# Editing an antibody against an Ada metal-binding domain

An arginine on a loop of the target, a long, positively charged side chain, meets both chains of the antibody studied here. The target is an Ada metal-binding domain-containing protein from Pseudomonadota, and the binder is an Fv with a heavy chain (HC) and a light chain (LC). All structures and binding outcomes here are computed predictions, and none comes from an assay.

Target sequence: MDMGLDQDACWRAVVARDARFDGRFFTGVVSTGIYCRPVCPARTPKRENVVFHPTAAAAEASGLRACLRCRPETAPDFAGWRGET

Starting Fv: VH: DVQLQESGPSLVKPSQTLSLTCSVTGDSFSPFFWSWIRKFPGNRLEYMGYVNILGRTNYNPSLKSRISITRDTSKNQYYLDLNSVTTEDTATYYCANRTLHYWGQGTLVTVSA VL: DIVLTQSPATLSVTPGNSVSLSCRASQSSDIDVHWYQQKSHESPRLLIKYNSMSVSGIPSRFSGSGSGTDFTLSINSVETEDFGMYFCQQEEYGISTFGGGTKLEIK

In silico complex, binder last:
């Protein structure tokens, strides 16, 4: 799954807070040890500190904790995600 | 399929440095954070600190003057050094990832004269 | 600094009965509590994360609840393999703190 993540596309989605990607990937911030949803309202981290993960479980296995603001551990599942136009 | 294993001496004299190694096995695993935890007699757990993939450390303030956590990514190994030990440092030492999902088996270190 | 206080220190139970283990935080805040089991001669095992979320591979008889300062681990119909130590854990600024633990033992 993480082999299929286009890092530049993920980054653009985070900057735009593009809700179509919510639950599709997670933003890992290595410097703070937190992972977030792409739609997290918190300040956008520096690109150099970011690694994208395909699942919340993968982010946690890498040593990251869920952000308290966006609660990425509760993100919608893939089966229910459709993307809004 | 990730395994962590602590190694090092089981007996250390007071005033010496306690040095332990954590060896990580498991293909394709690249964690960003590694930590050390210890369990005292009487079952109290203490989180000692971590080092991340960028080489940054974060130490429990109670240990800050005595602790060093380092890594050698080429060997997939992480190290604990605890200086100036006393008998109160007798504990079972565990390495773990930061979110405590993966734990080593633990190694008992006794500090005695 | 947040201190986690677990009670009771020891809980004796007959297999088949249900129990609740308490974890109390010294400060009300937006903390999440995680629960671990440690059996004799084993490493700790994660049971419940973020107060109440299930963990893959953990029996459904384990559940968590609570928020603010009061957190609870519940074990419905305790089984003989459930005896051991139970710890709550939280994290502040990257440093974990643990409760003092509750020993679950056979009555």
């Amino acid at each position: 799954m993480d082999m299929g993540l286009d890092q530049d596309a993920c980054w653009r989605a985070v900057v735009a807070r593009d809700a179509r990607f919510d639950g599709r990937f997670f933003t890992g911030v290595v410097s703070t040890g937190i992972y977030c949803r792409p739609v997290c309202p918190a300040r956008t981290p520096k690109r150099e500190n970011v690694v994208f993960h395909p699942t919340a479980a993968a982010a946690e296995a890498s040593g990251l904790r869920a952000c308290l603001r966006c609660r990425p551990e509760t993100a919608p599942d893939f089966a229910g995600w459709r993307g809004e136009t | 399929d990730v395994q962590l294993q602590e190694s090092g001496p089981s007996l250390v004299k007071p005033s010496q440095t306690l040095s332990l190694t954590c060896s990580v096995t498991g293909d394709s695993f690249s964690p960003f954070f590694w930590s050390w935890i210890r369990k005292f007699p009487g079952n109290r757990l203490e989180y000692m600190g971590y080092v991340n993939i960028l080489g940054r450390t974060n130490y429990n303030p109670s240990l800050k003057s005595r602790i060093s956590i380092t890594r050698d990514t080429s060997k997939n190994q992480y190290y604990l050094d605890l200086n100036s030990v006393t008998t109160e440092d007798t504990a079972t030492y565990y390495c773990a990832n930061r979110t405590l999902h993966y734990w080593g088996q633990g190694t008992l270190v006794t500090v005695s004269a | 600094d947040i201190v986690l206080t677990q009670s009771p220190a020891t809980l004796s139970v007959t297999p088949g009965n249900s129990v609740s283990l308490s974890c109390r935080a010294s400060q009300s805040s937006d903390i999440d509590v995680h629960w671990y089991q440690q059996k004799s001669h084993e490493s700790p095992r994660l049971l419940i994360k973020y107060n109440s979320m299930s963990v893959s591979g953990i029996p459904s008889r384990f559940s968590g609840s609570g928020s603010g300062t009061d957190f609870t681990l519940s074990i419905n119909s305790v089984e003989t393999e459930d005896f051991g130590m139970y710890f709550c854990q939280q994290e502040e600024y990257g440093i974990s703190t643990f409760g003092g633990g509750t020993k679950l033992e056979i009555k």

Numbering runs sequentially along each chain. Residues marked HC or LC belong to the antibody, and all others to the target. That arginine, R65, forms a salt bridge with LC E91, while HC loops cover the preceding stretch from E60 to L64. Each mutant is compared with the working design, the best one so far.

## LC Y to L at position 50

LC Y50, in CDR-L2, lies against E60, A66 and E73, and hydrogen-bonds to E60 and the backbone of A66. With leucine, predicted affinity decreases sharply, and the edit is dropped. The mutant has no reliable pose, plausibly because leucine offers neither a broad ring nor a hydroxyl.

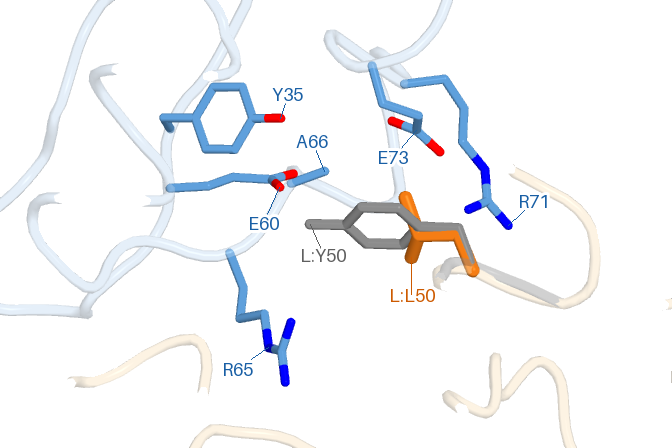
LC Y to L at position 50, overlaid on the earlier pose near E60, A66 and E73, with the old side chain gray, the new one orange and target residues blue. In every panel, a dashed line is a polar contact in that particular model; a bond that most other predictions lack is treated as absent in the text.

## HC P to I at position 31

HC P31, in CDR-H1, only grazes S62. Computed binding goes up with isoleucine, and this mutant becomes the working design.

Isoleucine itself just brushes A61 and S62, but its neighbors shift. HC F33 gains a backbone hydrogen bond with S62, HC F32 trades V30 for M1, and HC R98 settles against G63. The salt bridge from LC K49 to E60 and the backbone bond from HC T99 to R65 disappear. Removing the rigid proline may let the loop fit better.

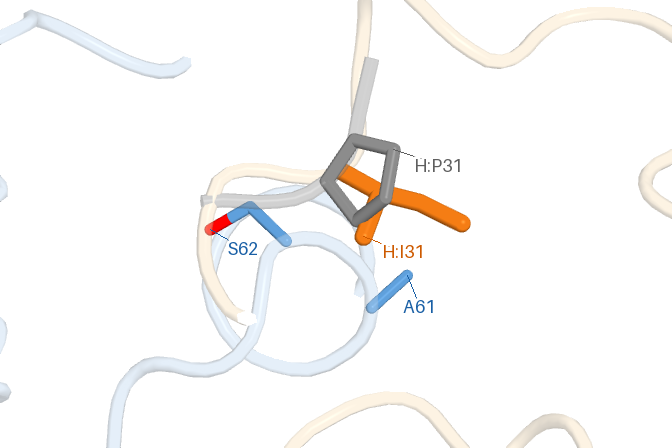
HC P to I at position 31, beside A61 and S62.

## HC I to Y at 31, F to W at 32 and Y to H at 102; LC Y to E at 50

HC I31 skims A61 and S62, HC F32 contacts M1, V51, H53 and S62, HC Y102 rests on A61, and LC Y50 bonds to E60 and A66. The combination brings a large predicted loss and is discarded. No dependable pose emerges. A glutamate near E60 and E73 could be repelled, but no edit can be singled out.

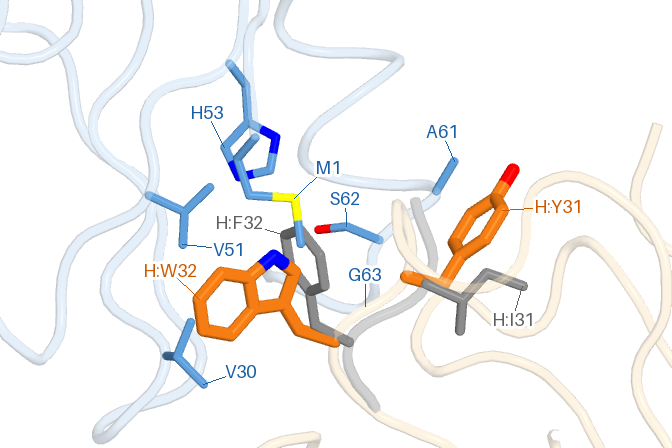
HC F to W at position 32 and I to Y at position 31, overlaid on the earlier pose near V51, H53 and S62.

## HC R to S at position 98

HC R98, in CDR-H3, lies against G33 and G63 and hydrogen-bonds to their backbones. Serine is strongly disfavored by the calculation, so arginine stays. The mutant cannot be placed with confidence, and serine is probably too short to span these glycines.

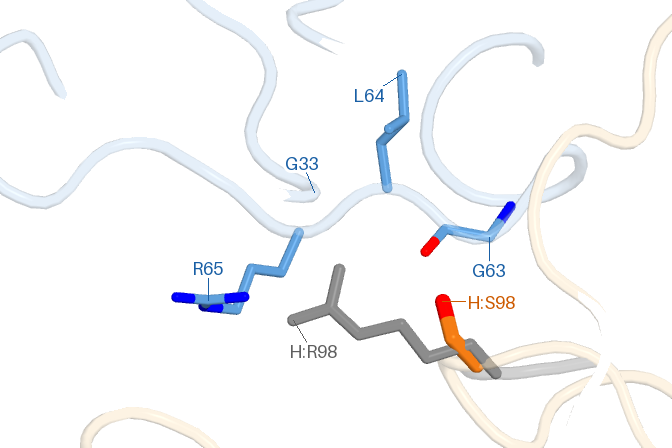
HC R to S at position 98, near G33 and G63.

## HC F to L at position 32

HC F32 packs against M1, V51, H53 and S62, and shares a backbone hydrogen bond with S62. Leucine is expected to enhance affinity and is carried forward. It keeps V51, S62 and the backbone bond while giving up M1 and H53. Lost contacts do not explain a gain, though a smaller hydrophobic side chain may sit more comfortably here.

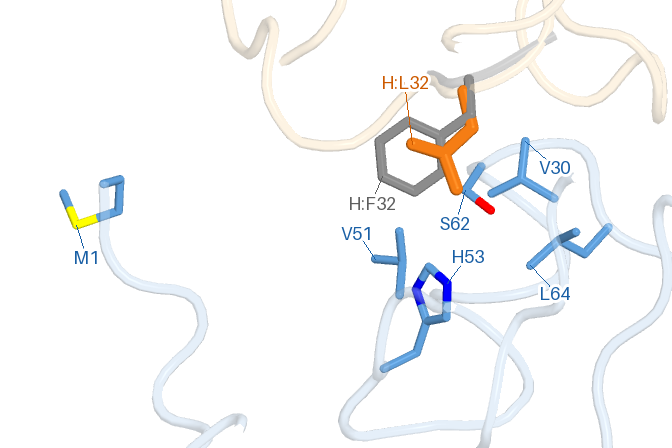
HC F to L at position 32, among M1, V51, H53 and S62.

## LC Y to F at position 50

This edit removes only the hydroxyl of LC Y50, the residue bonded to E60 and A66. Computed binding goes down, and tyrosine is retained.

The ring still lies against E60, A66 and E73, but the hydrogen bonds vanish, and a restored salt bridge from LC K49 to E60 does not compensate. Given the larger predicted loss with leucine, ring and hydroxyl both appear to contribute.

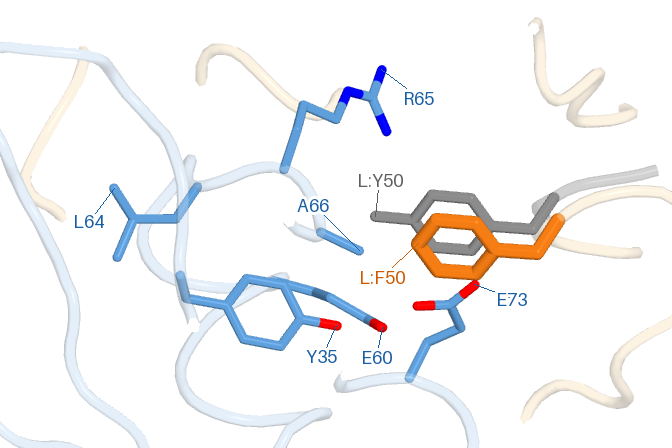
LC Y to F at position 50, near E60, A66 and E73.

## HC F to N at position 33

HC F33 covers V30, G33, G63 and L64 and makes a backbone hydrogen bond with S62. Predicted affinity decreases with asparagine, which is not kept.

Asparagine touches only G63, bonding to its backbone, and the S62 bond is gone. HC R98 loses its own bond to G63, and HC L32 slips from V51 to V30. A polar side chain here may disrupt the surrounding backbone bonds.

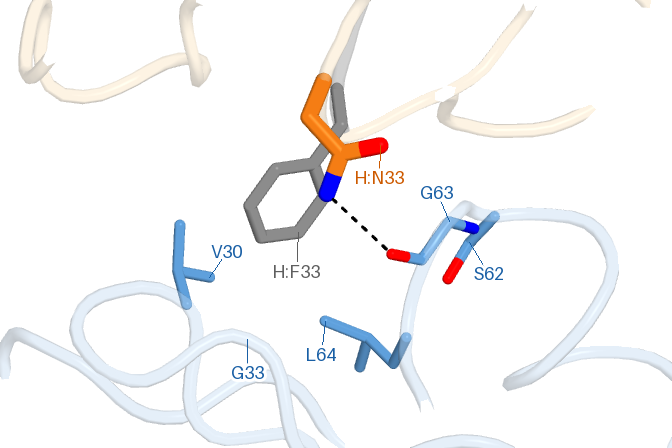
HC F to N at position 33, near V30, S62, G63 and L64.

## HC L to M at 32, F to L at 33, R to D at 98 and Y to R at 102

HC L32 and HC F33 hold the backbone of S62, HC R98 links G33 and G63, and HC Y102 touches A61. Together the edits are expected to reduce affinity greatly, and none is adopted. The pose is uncertain. Losing the arginine might suffice, but the other edits cloud the cause.

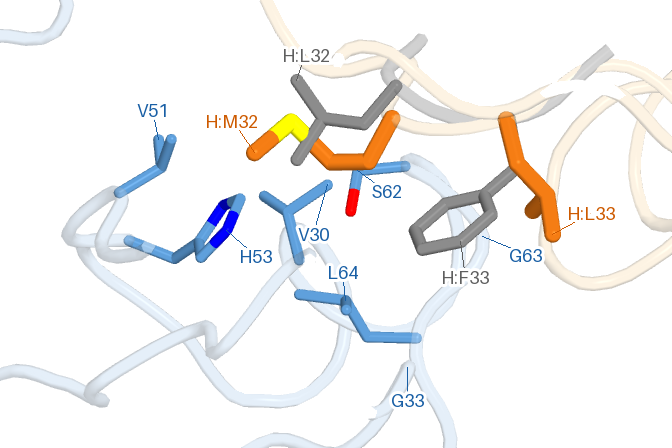
HC L to M at position 32 and F to L at position 33, overlaid on the earlier pose near V51, S62 and G63.

## HC L to K at position 32

HC L32 sits against V51 and S62. Lysine gives a predicted loss, so leucine remains. Lysine keeps the same partners and the backbone bond, leaving the contacts no explanation to offer. One possibility is the cost of placing an unpaired charge against nonpolar V51.

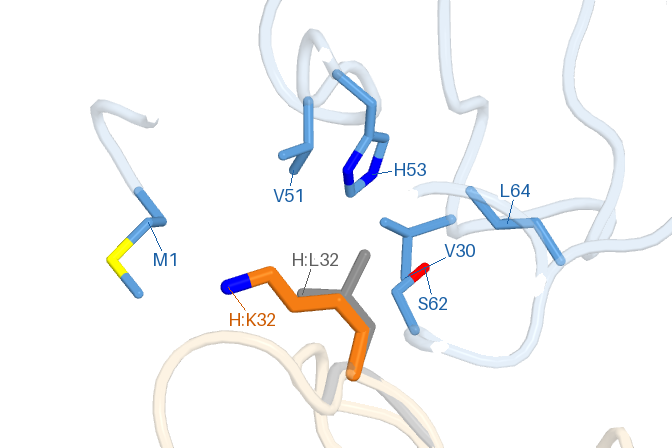
HC L to K at position 32, beside V51 and S62.

## HC L to Y at 32, R to E at 98 and H to N at 101; LC K to R at 49

HC L32 contacts V51 and S62, HC R98 bonds to G33 and G63, HC H101 lies on E60 and A61, and framework residue LC K49 scarcely reaches E60. Computed binding goes down steeply, leaving the working design unchanged. No convincing pose is found. Glutamate cannot donate hydrogen bonds as arginine does, although its share of the loss is unknown.

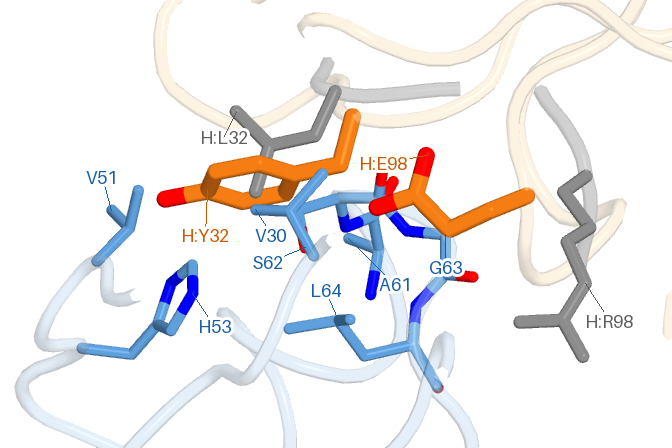
HC L to Y at position 32 and R to E at position 98, overlaid on the earlier pose near V51, S62 and G63.

## HC F to M at 29, L to K at 32, F to Y at 33 and Y to F at 102

HC F29 touches M1, HC L32 and HC F33 line the surface around S62, and HC Y102 meets A61. The calculation heavily disfavors this mutant, and it is set aside. Without a trustworthy pose, the cause is unclear. The lysine alone gives a smaller predicted loss, so the other edits probably add to it.

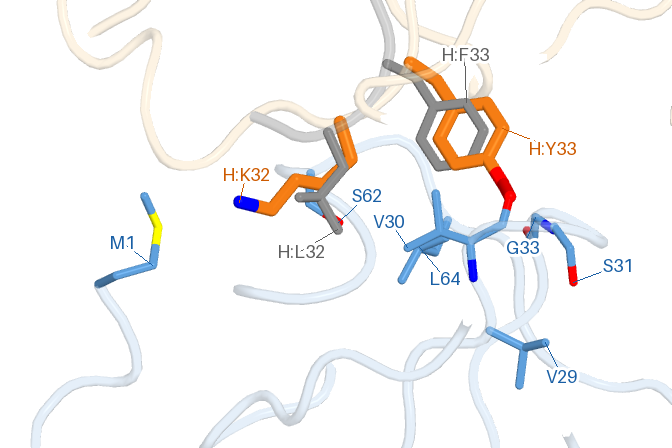
HC F to Y at position 33 and L to K at position 32, near V30, S62 and L64.

## HC N to F at position 97

HC N97, in CDR-H3, hydrogen-bonds to the backbone of A61. Phenylalanine is expected to reduce affinity and is rejected.

The ring finds no lasting target contact. Although LC K49 regains E60, packing is lost between HC L32 and V51, HC L54 and S31, and HC R98 and G63. The bulky ring may unsettle neighboring loops as well as removing a bond.

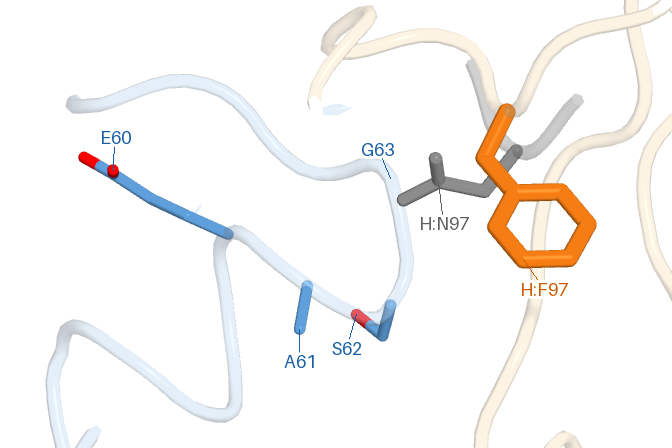
HC N to F at position 97, near E60, A61 and S62.

## HC R to S at position 98, with leucine at 32

Serine now replaces HC R98 in the current working design, where the arginine still joins G33 and G63. Predicted affinity again decreases markedly, and the edit is abandoned.

This time a pose is available. Serine bonds to the backbone of G63 but misses G33. HC T99 and LC H34 lose R65, and LC Y50 loses its bond to E60, though LC K49 pairs with that glutamate. The arginine thus seems to steady contacts across both chains.

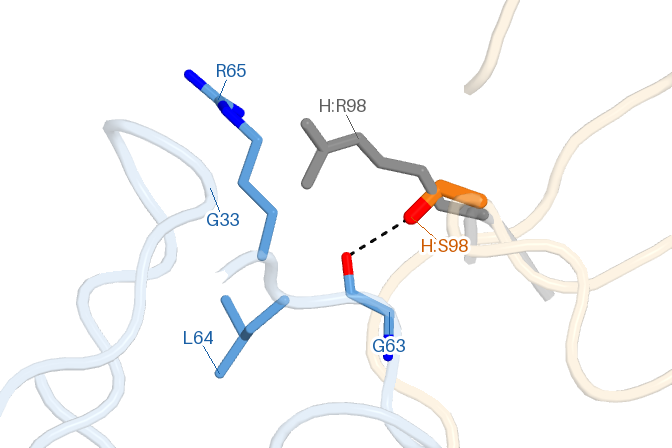
HC R to S at position 98, with G33, G63, L64 and R65.

## HC R to Y at position 98

Tyrosine puts a large polar ring where HC R98 reaches the backbones of G33 and G63. The result is a large predicted loss, and arginine is kept. No reliable pose forms. Bulk alone seems insufficient without arginine's flexible reach and hydrogen-bond donors.

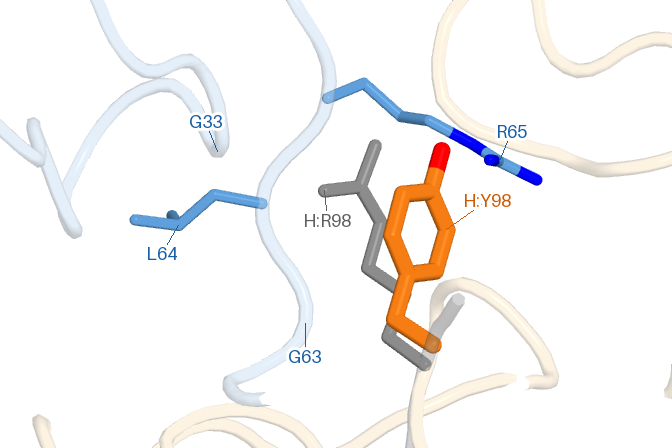
HC R to Y at position 98, near G33 and G63.

## HC F to I at 33; LC D to N at 32, E to D at 91 and G to K at 94

HC F33 spans V30, G33, G63 and L64. LC D32 and LC E91 form salt bridges with R71 and R65 respectively, while LC G94 has no stable target contact. The set is favored by the calculation, and all its edits are adopted.

HC I33 packs only against G63 but, unlike asparagine, preserves the backbone bond with S62. LC N32 gives up R71 and grazes L68, LC D91 maintains the bridge to R65, and LC K94 makes no steady contact. HC R98 now also touches R65, despite their like charges. These contacts do not clearly explain the predicted gain, and no single edit can be credited.

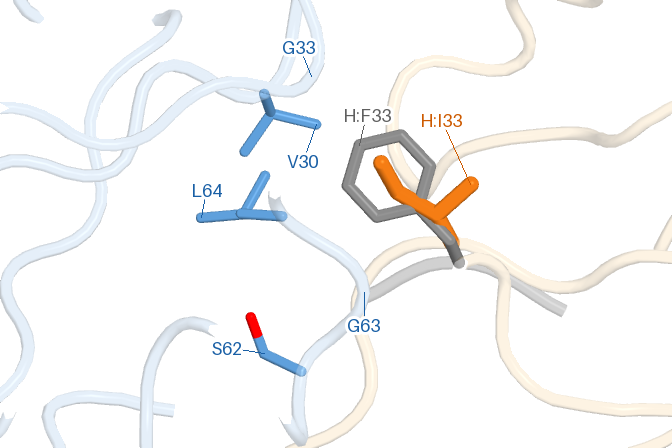
HC F to I at position 33, near V30, S62, G63 and L64.

## The resulting design

This last mutant is the best overall, with a confidently modelled interface and a large predicted gain over the start. It carries HC I31, HC L32, HC I33, LC N32, LC D91 and LC K94.

Final Fv: VH: DVQLQESGPSLVKPSQTLSLTCSVTGDSFSILIWSWIRKFPGNRLEYMGYVNILGRTNYNPSLKSRISITRDTSKNQYYLDLNSVTTEDTATYYCANRTLHYWGQGTLVTVSA VL: DIVLTQSPATLSVTPGNSVSLSCRASQSSDINVHWYQQKSHESPRLLIKYNSMSVSGIPSRFSGSGSGTDFTLSINSVETEDFGMYFCQQDEYKISTFGGGTKLEIK

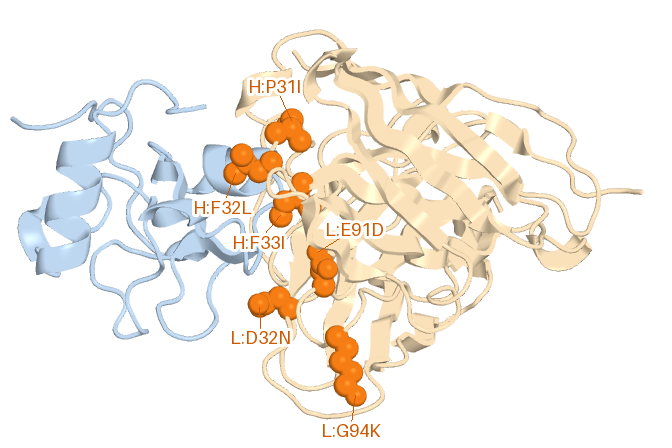
The whole final complex, with the target pale blue, the binder pale orange and side chains that differ from the start as orange spheres.

## What this target wants from a binder

The predictions favor a binder that hydrogen-bonds along the stretch from E60 to A66, largely to its backbone. They prefer arginine at HC 98 to reach G33 and G63, asparagine at HC 97 for A61, and tyrosine at LC 50, with ring and hydroxyl, for E60 and A66. An acid at LC 91 pairs with R65 from start to finish, although its necessity is untested.

In CDR-H1, they favor isoleucine over proline at HC 31 and a medium-sized hydrophobic residue, leucine, at HC 32. HC 33 accepts phenylalanine or, alongside other edits, isoleucine, both of which keep the backbone bond with S62.

The calculations advise against lysine at HC 32, asparagine at HC 33, phenylalanine at HC 97, and every tested replacement of HC R98 or LC Y50.